Reading an antibody interface on glycine–tRNA ligase subunit beta

The surface this antibody covers is made of a loop that runs into a short helix, a second helix nearby, and a turn between two strands. It belongs to the beta subunit of glycine–tRNA ligase from Pseudomonadota, and the sequence used may be a single domain of that protein. The binder is an antibody Fv, a pair of heavy and light variable domains. All structures and effects described here come from computer prediction, and none is measured.

Target sequence: MSQLLIEIFSEEIPARMQQGGARDLERIASDAFKKAGLTWDSLTTYGGPRRLTLVVEGLPTATPDLNEELKGPKTSAPAQALEGFLRKTGLTQDQLVERDGIYYAQVS

Starting antibody: VH: EVQLVESGGGLVQPGGSLRLSCAASGFTFSKTAMSWVRQAPGKGLEWVANISFDGEDKYYLDSLKGRFTISRDNAKNSLYLQMNSLRAEDTAVYYCARLSGKYPNIFGPWGQGTLVTVSS VL: DIQMTQSPSSLSASVGDRVTITCRASQGISSALAWYQQKPGKAPKLLLYAASRLESGVPSRFSGSGSGTDFTLTISSLQPEDFATYYCQQYYTYPLTFGQGTKVEIK

In silico complex, binder last:
């Protein structure tokens, strides 16, 4: 697990805005990590007169692999319907997996 | 071990009703499409009905629509076939079958079947 | 409805013989065809699917071919345990339909 440190230097930040800026940085960073599929142990921000600081503990050293899936027909649909799905997507039967009664195509 | 055990067969008069049951174990029943297939004594296989894993889609042999109803109870791991207005031509061994999932609508494994005899 | 016609209806062969069973669909089914084996008093068993793909645990002496309307099951060297009735089944569209069966008797 790794630590990330980011500092944003600026001109004087008014004291009343330092907490708001730090809170905004915390929100933006946590949203970005969630969108990237990352987890963390702690995420801390500091607001100062001339900088905002982000410290993140417990980041993984690599991102998880992200795979897109195309949802196909249920396994109870006729093979003719599956043939249509394969033609529409340009895929072959061997590129499908069956999971929980539904065919999926993995795209990565 | 996948097991499918049919029950509810027996002798019934024409015009009568029977409800067949199939108890499933050894696989995730609630995620698996199921089927009934029948075989008249000394004859070939005839598909009866299919039901999707969630019970939302049901398919029947056209000649049986309105007389036969396939259903499932995923909480009880059970598949059912309600048979009404029975005729002599409905005499058969009725098999419960799992739909494989490798390809749509291929059967396996099958239960050992329950005999339905429709005779006056 | 897609009618499936098997040929022959029955055959008798010796251990070691090559056996061929045909299945014809009344209209095109692509490769959406399965073959089943049924022994007396038992439920059917899947042998092949997608016309030519072997189900796990099925001996390699079984093979299948065809697409469209004409399909063949071949047993390259018949064994005593192959005494059974064989069915083709289309799964291209509903209603699902089987051939009438081919009984294989071993001398």
């Amino acid at each position: 697990m790794s630590q990330l440190l980011i500092e944003i230097f600026s001109e004087e930040i008014p004291a009343r805005m330092q907490q708001g800026g730090a809170r905004d940085l915390e929100r933006i960073a946590s949203d970005a990590f969630k969108k990237a599929g990352l987890t963390w142990d702690s995420l801390t921000t500091y607001g100062g007169p001339r900088r905002l600081t982000l410290v993140v503990e417990g980041l993984p050293t690599a991102t998880p692999d992200l795979n897109e899936e195309l949802k196909g027909p249920k396994t109870s649909a006729p093979a003719q319907a599956l043939e249509g799905f394969l033609r529409k997507t340009g895929l072959t039967q061997d590129q499908l997996v069956e999971r929980d009664g539904i065919y999926y195509a993995q795209v990565s | 071990e996948v097991q499918l055990v049919e029950s509810g067969g027996g002798l019934v008069q024409p015009g009568g009703s029977l409800r067949l049951s199939c108890a499933a174990s050894g696989f995730t029943f609630s995620k698996t499409a199921m089927s009934w297939v029948r075989q008249a004594p000394g004859k070939g296989l005839e598909w009866v009905a299919n039901i999707s894993f969630d019970g939302e889609d049901k398919y029947y042999l056209d000649s049986l629509k309105g007389r036969f109803t396939i259903s499932r109870d995923n909480a009880k791991n059970s598949l059912y076939l309600q048979m009404n207005s029975l005729r002599a031509e409905d005499t058969a061994v009725y098999y419960c079958a799992r739909l494989s999932g490798k390809y749509p609508n291929i059967f396996g494994p099958w239960g050992q079947g329950t005999l339905v005899t429709v005779s006056s | 409805d897609i009618q499936m016609t098997q040929s022959p209806s029955s055959l008798s062969a010796s251990v070691g013989d090559r056996v061929t069973i045909t299945c014809r669909a009344s209209q095109g089914i692509s490769s959406a065809l399965a073959w089943y084996q049924q022994k007396p008093g038992k439920a059917p068993k899947l042998l092949l699917y997608a016309a030519s793909r072997l189900e796990s645990g099925v001996p390699s002496r079984f093979s299948g071919s065809g697409s469209g309307t004409d399909f063949t099951l071949t047993i390259s060297s018949l064994q005593p345990e192959d005494f059974a009735t064989y069915y083709c089944q289309q799964y291209y569209t509903y209603p699902l339909t089987f051939g009438q069966g081919t009984k294989v008797e071993i001398k």

Residues are numbered sequentially along each chain, without a standard antibody scheme. Antibody residues are marked heavy or light. Each candidate is built on the current lead, the best design so far, and compared with it.

Candidate 1. Q: Heavy K31, in CDR-H1, rests against target D100 and shares a backbone hydrogen bond with target G101. What does heavy K31H do? A: Predicted binding is essentially unchanged, and the starting design remains the lead. Histidine keeps these contacts and adds a hydrogen bond to target D100. That bond may simply make up for the loss of a positive charge beside the aspartate.

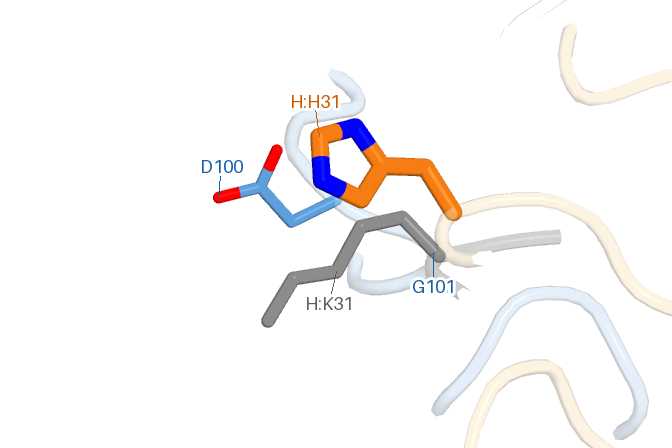
Heavy K31H beside target D100 and G101, with the old side chain in gray, the new one in orange and target residues in blue. In every panel, a dashed line is a polar contact in that particular model; the text goes by what most predictions agree on, which may be fewer bonds.

Candidate 2. Q: Heavy D57 forms a salt bridge with target K74, heavy P104 nestles against target A79, L82 and Y103, and light Y94 lies on target P78 while hydrogen bonding to the backbone of target S76. What follows from combining heavy D57R, heavy P104L and light Y94R? A: The combination is predicted to weaken binding greatly and is dropped. The antibody can no longer be placed reliably on the target, so its new contacts are unknown. Arginine could repel target K74, leucine could loosen a loop that proline holds in shape, and the other arginine removes a ring from target P78. No single mutation can be blamed.

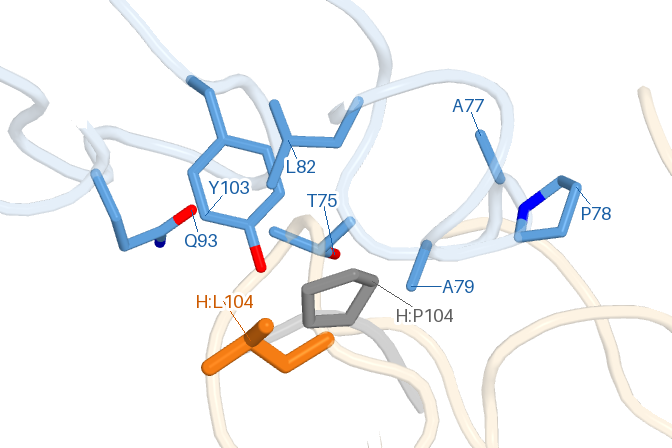
Heavy P104L, laid onto the earlier design's pose, near target A79, L82 and Y103.

Candidate 3. Q: Heavy G108, late in CDR-H3, has no consistent contact with the target. How does heavy G108D fare? A: The mutation is computed to be neutral, and the lead stays. Aspartate does not engage the target either, which probably explains why the added charge matters so little.

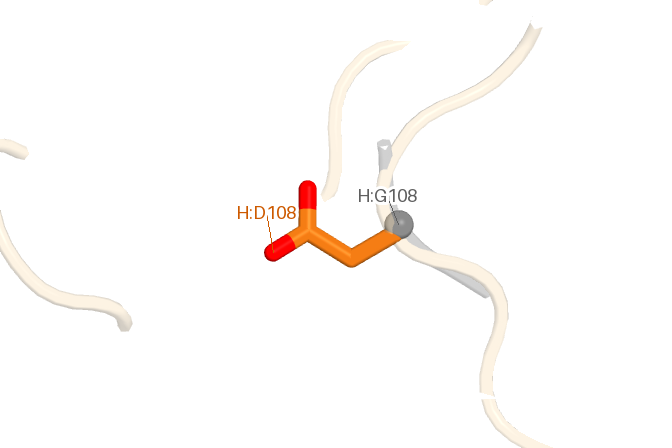
Heavy G108D, with no target residue close enough to be drawn.

Candidate 4. Q: Light Y92, in CDR-L3, lies against target A79, Q80 and E83 on the short helix. Its backbone hydrogen bonds to target A79 and Q80, and it also has a hydrogen bond to target E83. What is the effect of light Y92W? A: It is predicted to strengthen binding, and this candidate becomes the current lead. Tryptophan keeps the packing and backbone bonds but gives up the bond to target E83. Elsewhere, heavy K102 gains a backbone hydrogen bond to target Q93. The broader ring probably covers the helix well enough to outweigh the lost polar contact.

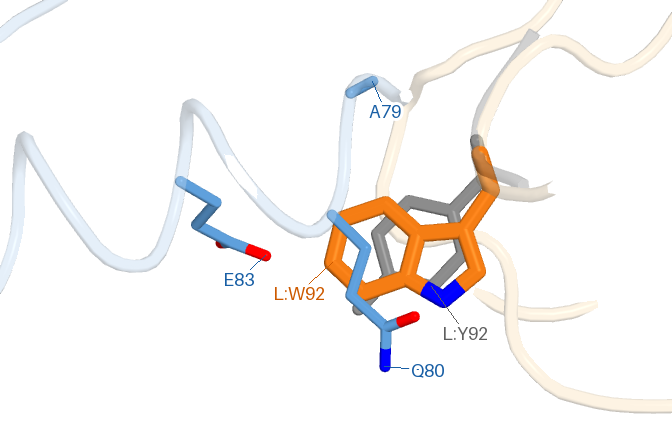
Light Y92W against target A79, Q80 and E83.

Candidate 5. Q: Heavy S52, in CDR-H2, only grazes target K74 and S76. What happens with heavy S52E? A: The change is computed to be strongly unfavorable and is not kept. Yet glutamate presses against both residues and hydrogen bonds to target S76 and to the backbone of target T75 and S76. Heavy Y59 and N105 also settle against target S76. These added contacts do not explain the result. One possibility is that burying a charge here costs more than the new bonds repay.

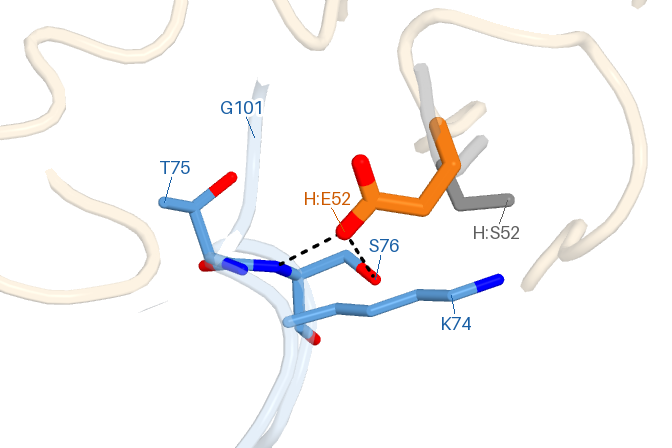
Heavy S52E next to target K74, T75 and S76.

Candidate 6. Q: Light R53, in CDR-L2, makes a salt bridge with target D94 on the second helix. What does light R53Y change? A: Predicted binding stays about level, so the lead keeps its arginine. Tyrosine loses the salt bridge and finds no lasting contact of its own. The charge pair seems to contribute little, as is common when water can compete for both partners.

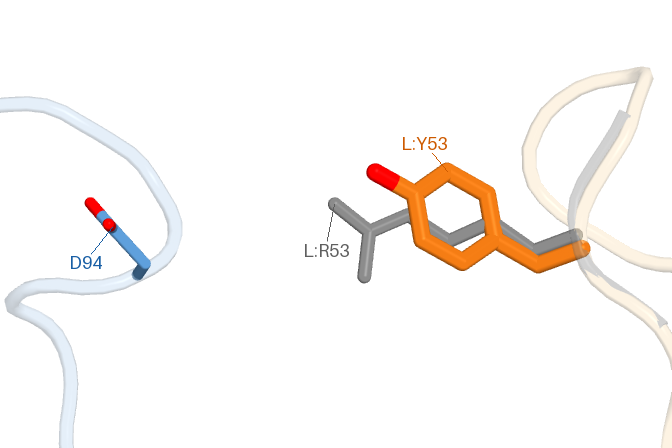
Light R53Y near target D94.

Candidate 7. Q: Heavy Y59, in CDR-H2, just brushes target S76. What comes of heavy Y59N? A: This mutation is predicted to weaken binding and is set aside. Asparagine makes no stable contact, while heavy D57 now packs against target K74, and heavy L99 and N105 against target S76. The contacts offer no clear reason for the loss. The tyrosine ring may support neighboring residues or shelter the target loop from water.

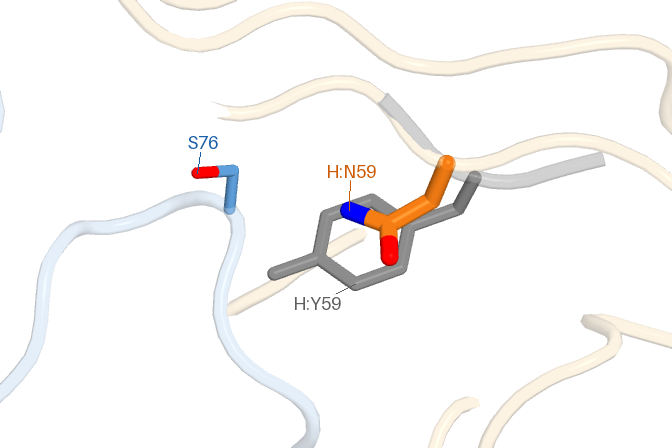
Heavy Y59N near target S76.

Candidate 8. Q: In the current lead, heavy K31 leans on target D100 in the turn between the strands. How does heavy K31S compare? A: Serine is computed to be favorable here, giving a new lead that also carries light Y92W. It stays against target D100, hydrogen bonds to it, and has a backbone hydrogen bond with target G101, although heavy P104 loses its packing on target Y103. Histidine made the same kinds of contact without a gain, so serine's advantage may lie in a small side chain that fits the turn more easily.

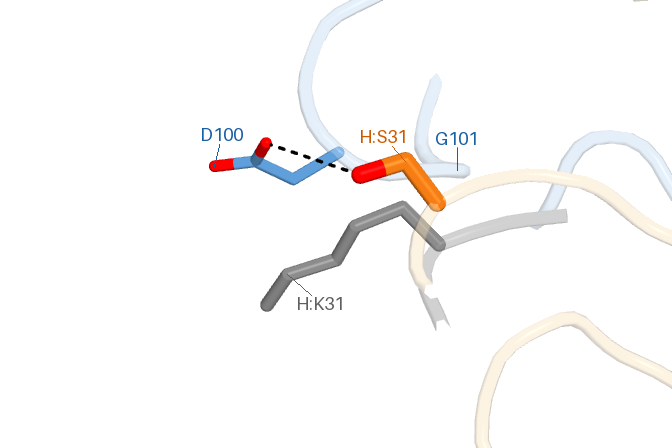
Heavy K31S beside target D100 and G101.

Candidate 9. Q: The ring of heavy F53, in CDR-H2, sits against target K74, G101 and I102. What is the result of heavy F53T? A: The substitution is computed to be unfavorable, and the lead is unchanged. Threonine only skims target D100 and G101, and heavy A33 loses its packing against target S76. The shorter side chain probably leaves open a nonpolar space that phenylalanine fills.

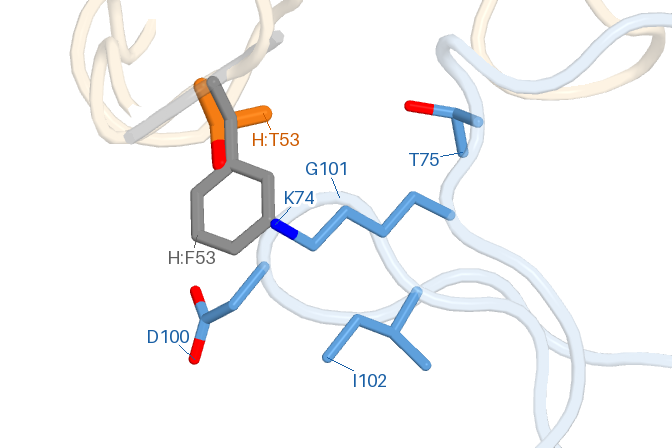
Heavy F53T among target K74, D100, G101 and I102.

Candidate 10. Q: Heavy T32 has no regular target contact, heavy F53 lies against target K74, G101 and I102, and heavy Y103, in CDR-H3, rests on target Q93. What do heavy T32Y, F53T and Y103S do together? A: The set is predicted to strengthen binding, and all three mutations pass into the current lead. Heavy S103 hydrogen bonds to target Q93 and makes a backbone hydrogen bond to target Y103. Heavy Y32 does not engage the target, and heavy T53 hardly does. Heavy L99 now meets target S76, heavy P104 returns to target Y103, and heavy N105 gains a backbone bond with target T75. The contact of heavy A33 with target S76 fades, and the salt bridge from heavy D54 to target K74 is lost. Since heavy F53T alone is unfavorable, the gain presumably comes from the other mutations or from the combination, perhaps by seating CDR-H3 more closely.

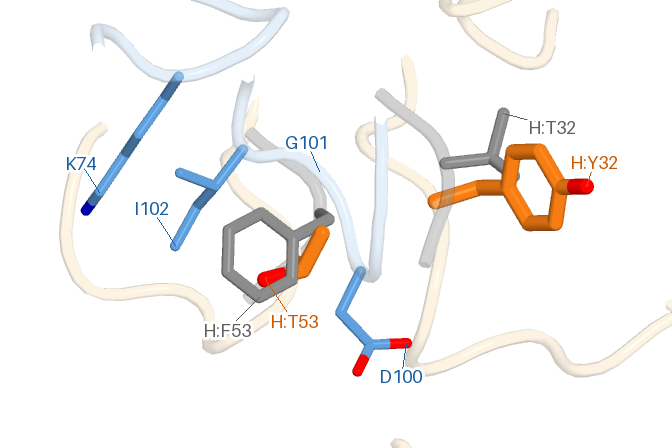
Heavy F53T and T32Y, shown with target K74, D100, G101 and I102.

Candidate 11. Q: Heavy S103 hydrogen bonds to target Q93 and has a backbone bond to target Y103. What does heavy S103V do? A: The swap is computed to make little difference, and serine stays. Valine keeps the backbone bond but loses the one to target Q93. The hydroxyl therefore looks dispensable, and compact size may matter more at this position.

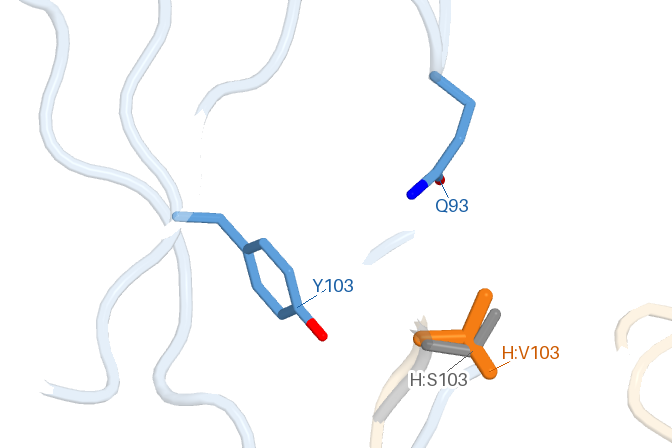
Heavy S103V near target Q93 and Y103.

Candidate 12. Q: Light Y91, in CDR-L3, packs against target A79 and shares a backbone hydrogen bond with it. How does light Y91Q perform? A: Binding is predicted to weaken, so tyrosine is retained. Glutamine preserves the backbone bond but not the packing. Heavy K102 and S103 also lose their hydrogen bonds to target Q93, and heavy N105 loses its bond to the backbone of target S76. The ring likely both covers the alanine and braces CDR-H3.

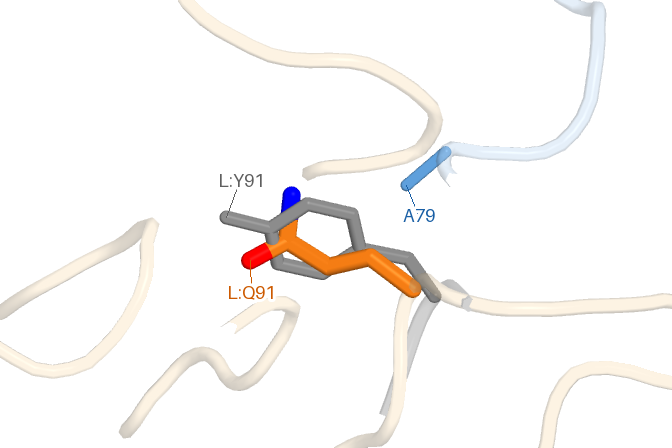
Light Y91Q beside target A79.

Candidate 13. Q: Heavy G101, in CDR-H3, makes a backbone hydrogen bond to target Y103. What is the effect of heavy G101K? A: The prediction is for much weaker binding, and the mutation is discarded. Lysine keeps the backbone bond and reaches target E98, packing against it and forming a salt bridge, while light S30 gains a hydrogen bond to target E83. However, heavy S31 loses its hold on target D100 and G101. The long side chain may push the target's turn away from CDR-H1, or the loop may need glycine's backbone freedom.

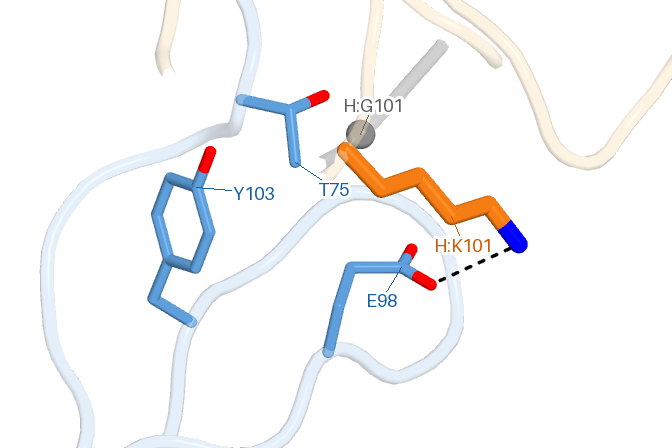
Heavy G101K with target T75, E98 and Y103.

Candidate 14. Q: Heavy S31 hydrogen bonds to target D100 and G101, heavy A33 lightly touches target T75 and S76, and heavy T53 grazes target D100 and G101. What happens with heavy S31R, A33Q and T53R together? A: This trio is computed to be highly unfavorable and is not carried forward. Heavy R31 has no dependable contact, heavy Q33 lies on target S76 and bonds to the backbone of target T75, and heavy R53 forms a salt bridge with target E98. Heavy D57 and Y59 gain contacts with the target loop, but heavy L99, G101 and K102 lose theirs with target S76, Y103 and Q93, respectively. The larger side chains together appear to displace CDR-H3, though their separate effects are unknown.

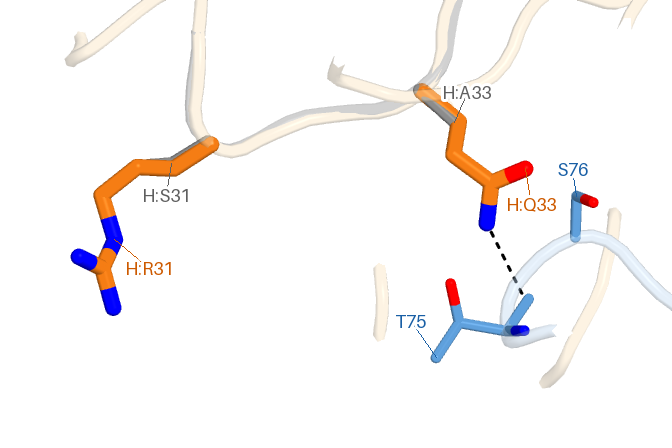
Heavy S31R and A33Q near target T75 and S76, with the old binder laid onto the new pose.

Candidate 15. Q: Light T93, in CDR-L3, makes only glancing contact with target P78 and Q80. What does light T93R bring? A: No appreciable change in binding is predicted, and the lead stands. Arginine touches the same residues just as lightly, so most of it probably points into solvent.

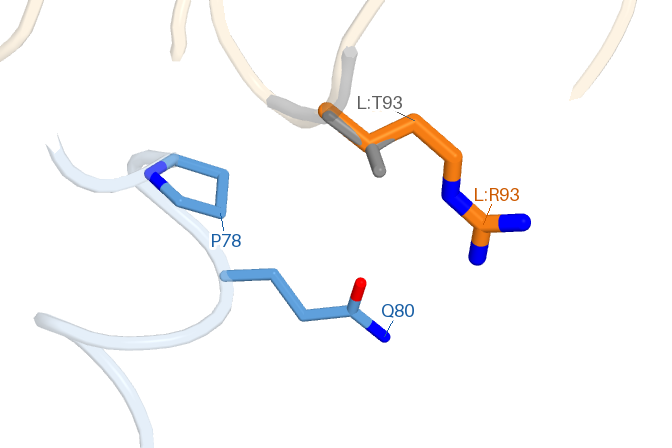
Light T93R near target P78 and Q80.

The best design overall is candidate 10, which carries light Y92W and heavy K31S, T32Y, F53T and Y103S. It is predicted to bind far more strongly than the starting antibody, and its interface is modelled with confidence.

Final antibody: VH: EVQLVESGGGLVQPGGSLRLSCAASGFTFSSYAMSWVRQAPGKGLEWVANISTDGEDKYYLDSLKGRFTISRDNAKNSLYLQMNSLRAEDTAVYYCARLSGKSPNIFGPWGQGTLVTVSS VL: DIQMTQSPSSLSASVGDRVTITCRASQGISSALAWYQQKPGKAPKLLLYAASRLESGVPSRFSGSGSGTDFTLTISSLQPEDFATYYCQQYWTYPLTFGQGTKVEIK

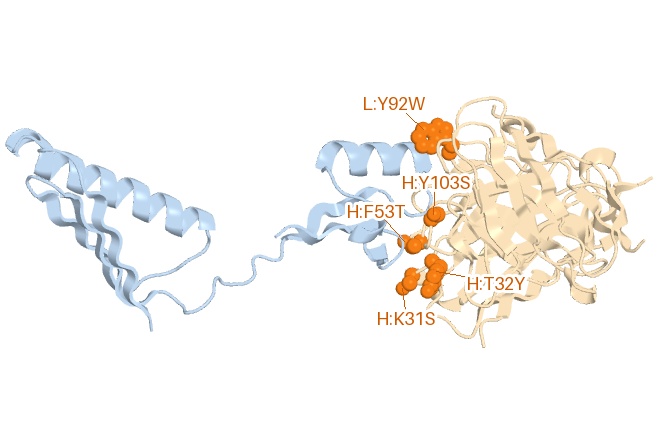
The whole final complex, with the target in pale blue, the antibody in pale orange and the side chains that differ from the start as orange spheres.

What does this target want from a binder? On the helix at target A79 to E83, the predictions favor aromatic rings, with tyrosine at light 91 and tryptophan at light 92. At the target D100 and G101 turn, they favor a small hydrogen bonding side chain, serine, at heavy 31. CDR-H3 holds the target through backbone bonds and close packing, with glycine preferred at heavy 101 and either serine or valine suiting heavy 103. Heavy P104, N105 and D57 and light Y94 complete the modelled interface, but none is tested alone. Heavy 59 does better as tyrosine than as asparagine, and heavy 53 gives up phenylalanine successfully only alongside other mutations.

The predictions argue against long, charged side chains at heavy 52 and 101, and against enlarging heavy 31, 33 and 53 together. Both candidates that gain a salt bridge to target E98 lose the heavy 31 contacts and fare much worse. Light 53, light 93 and heavy 108 tolerate the substitutions tried. Overall, the modelled interface rewards a close fit and intact backbone bonds more than added charge pairs.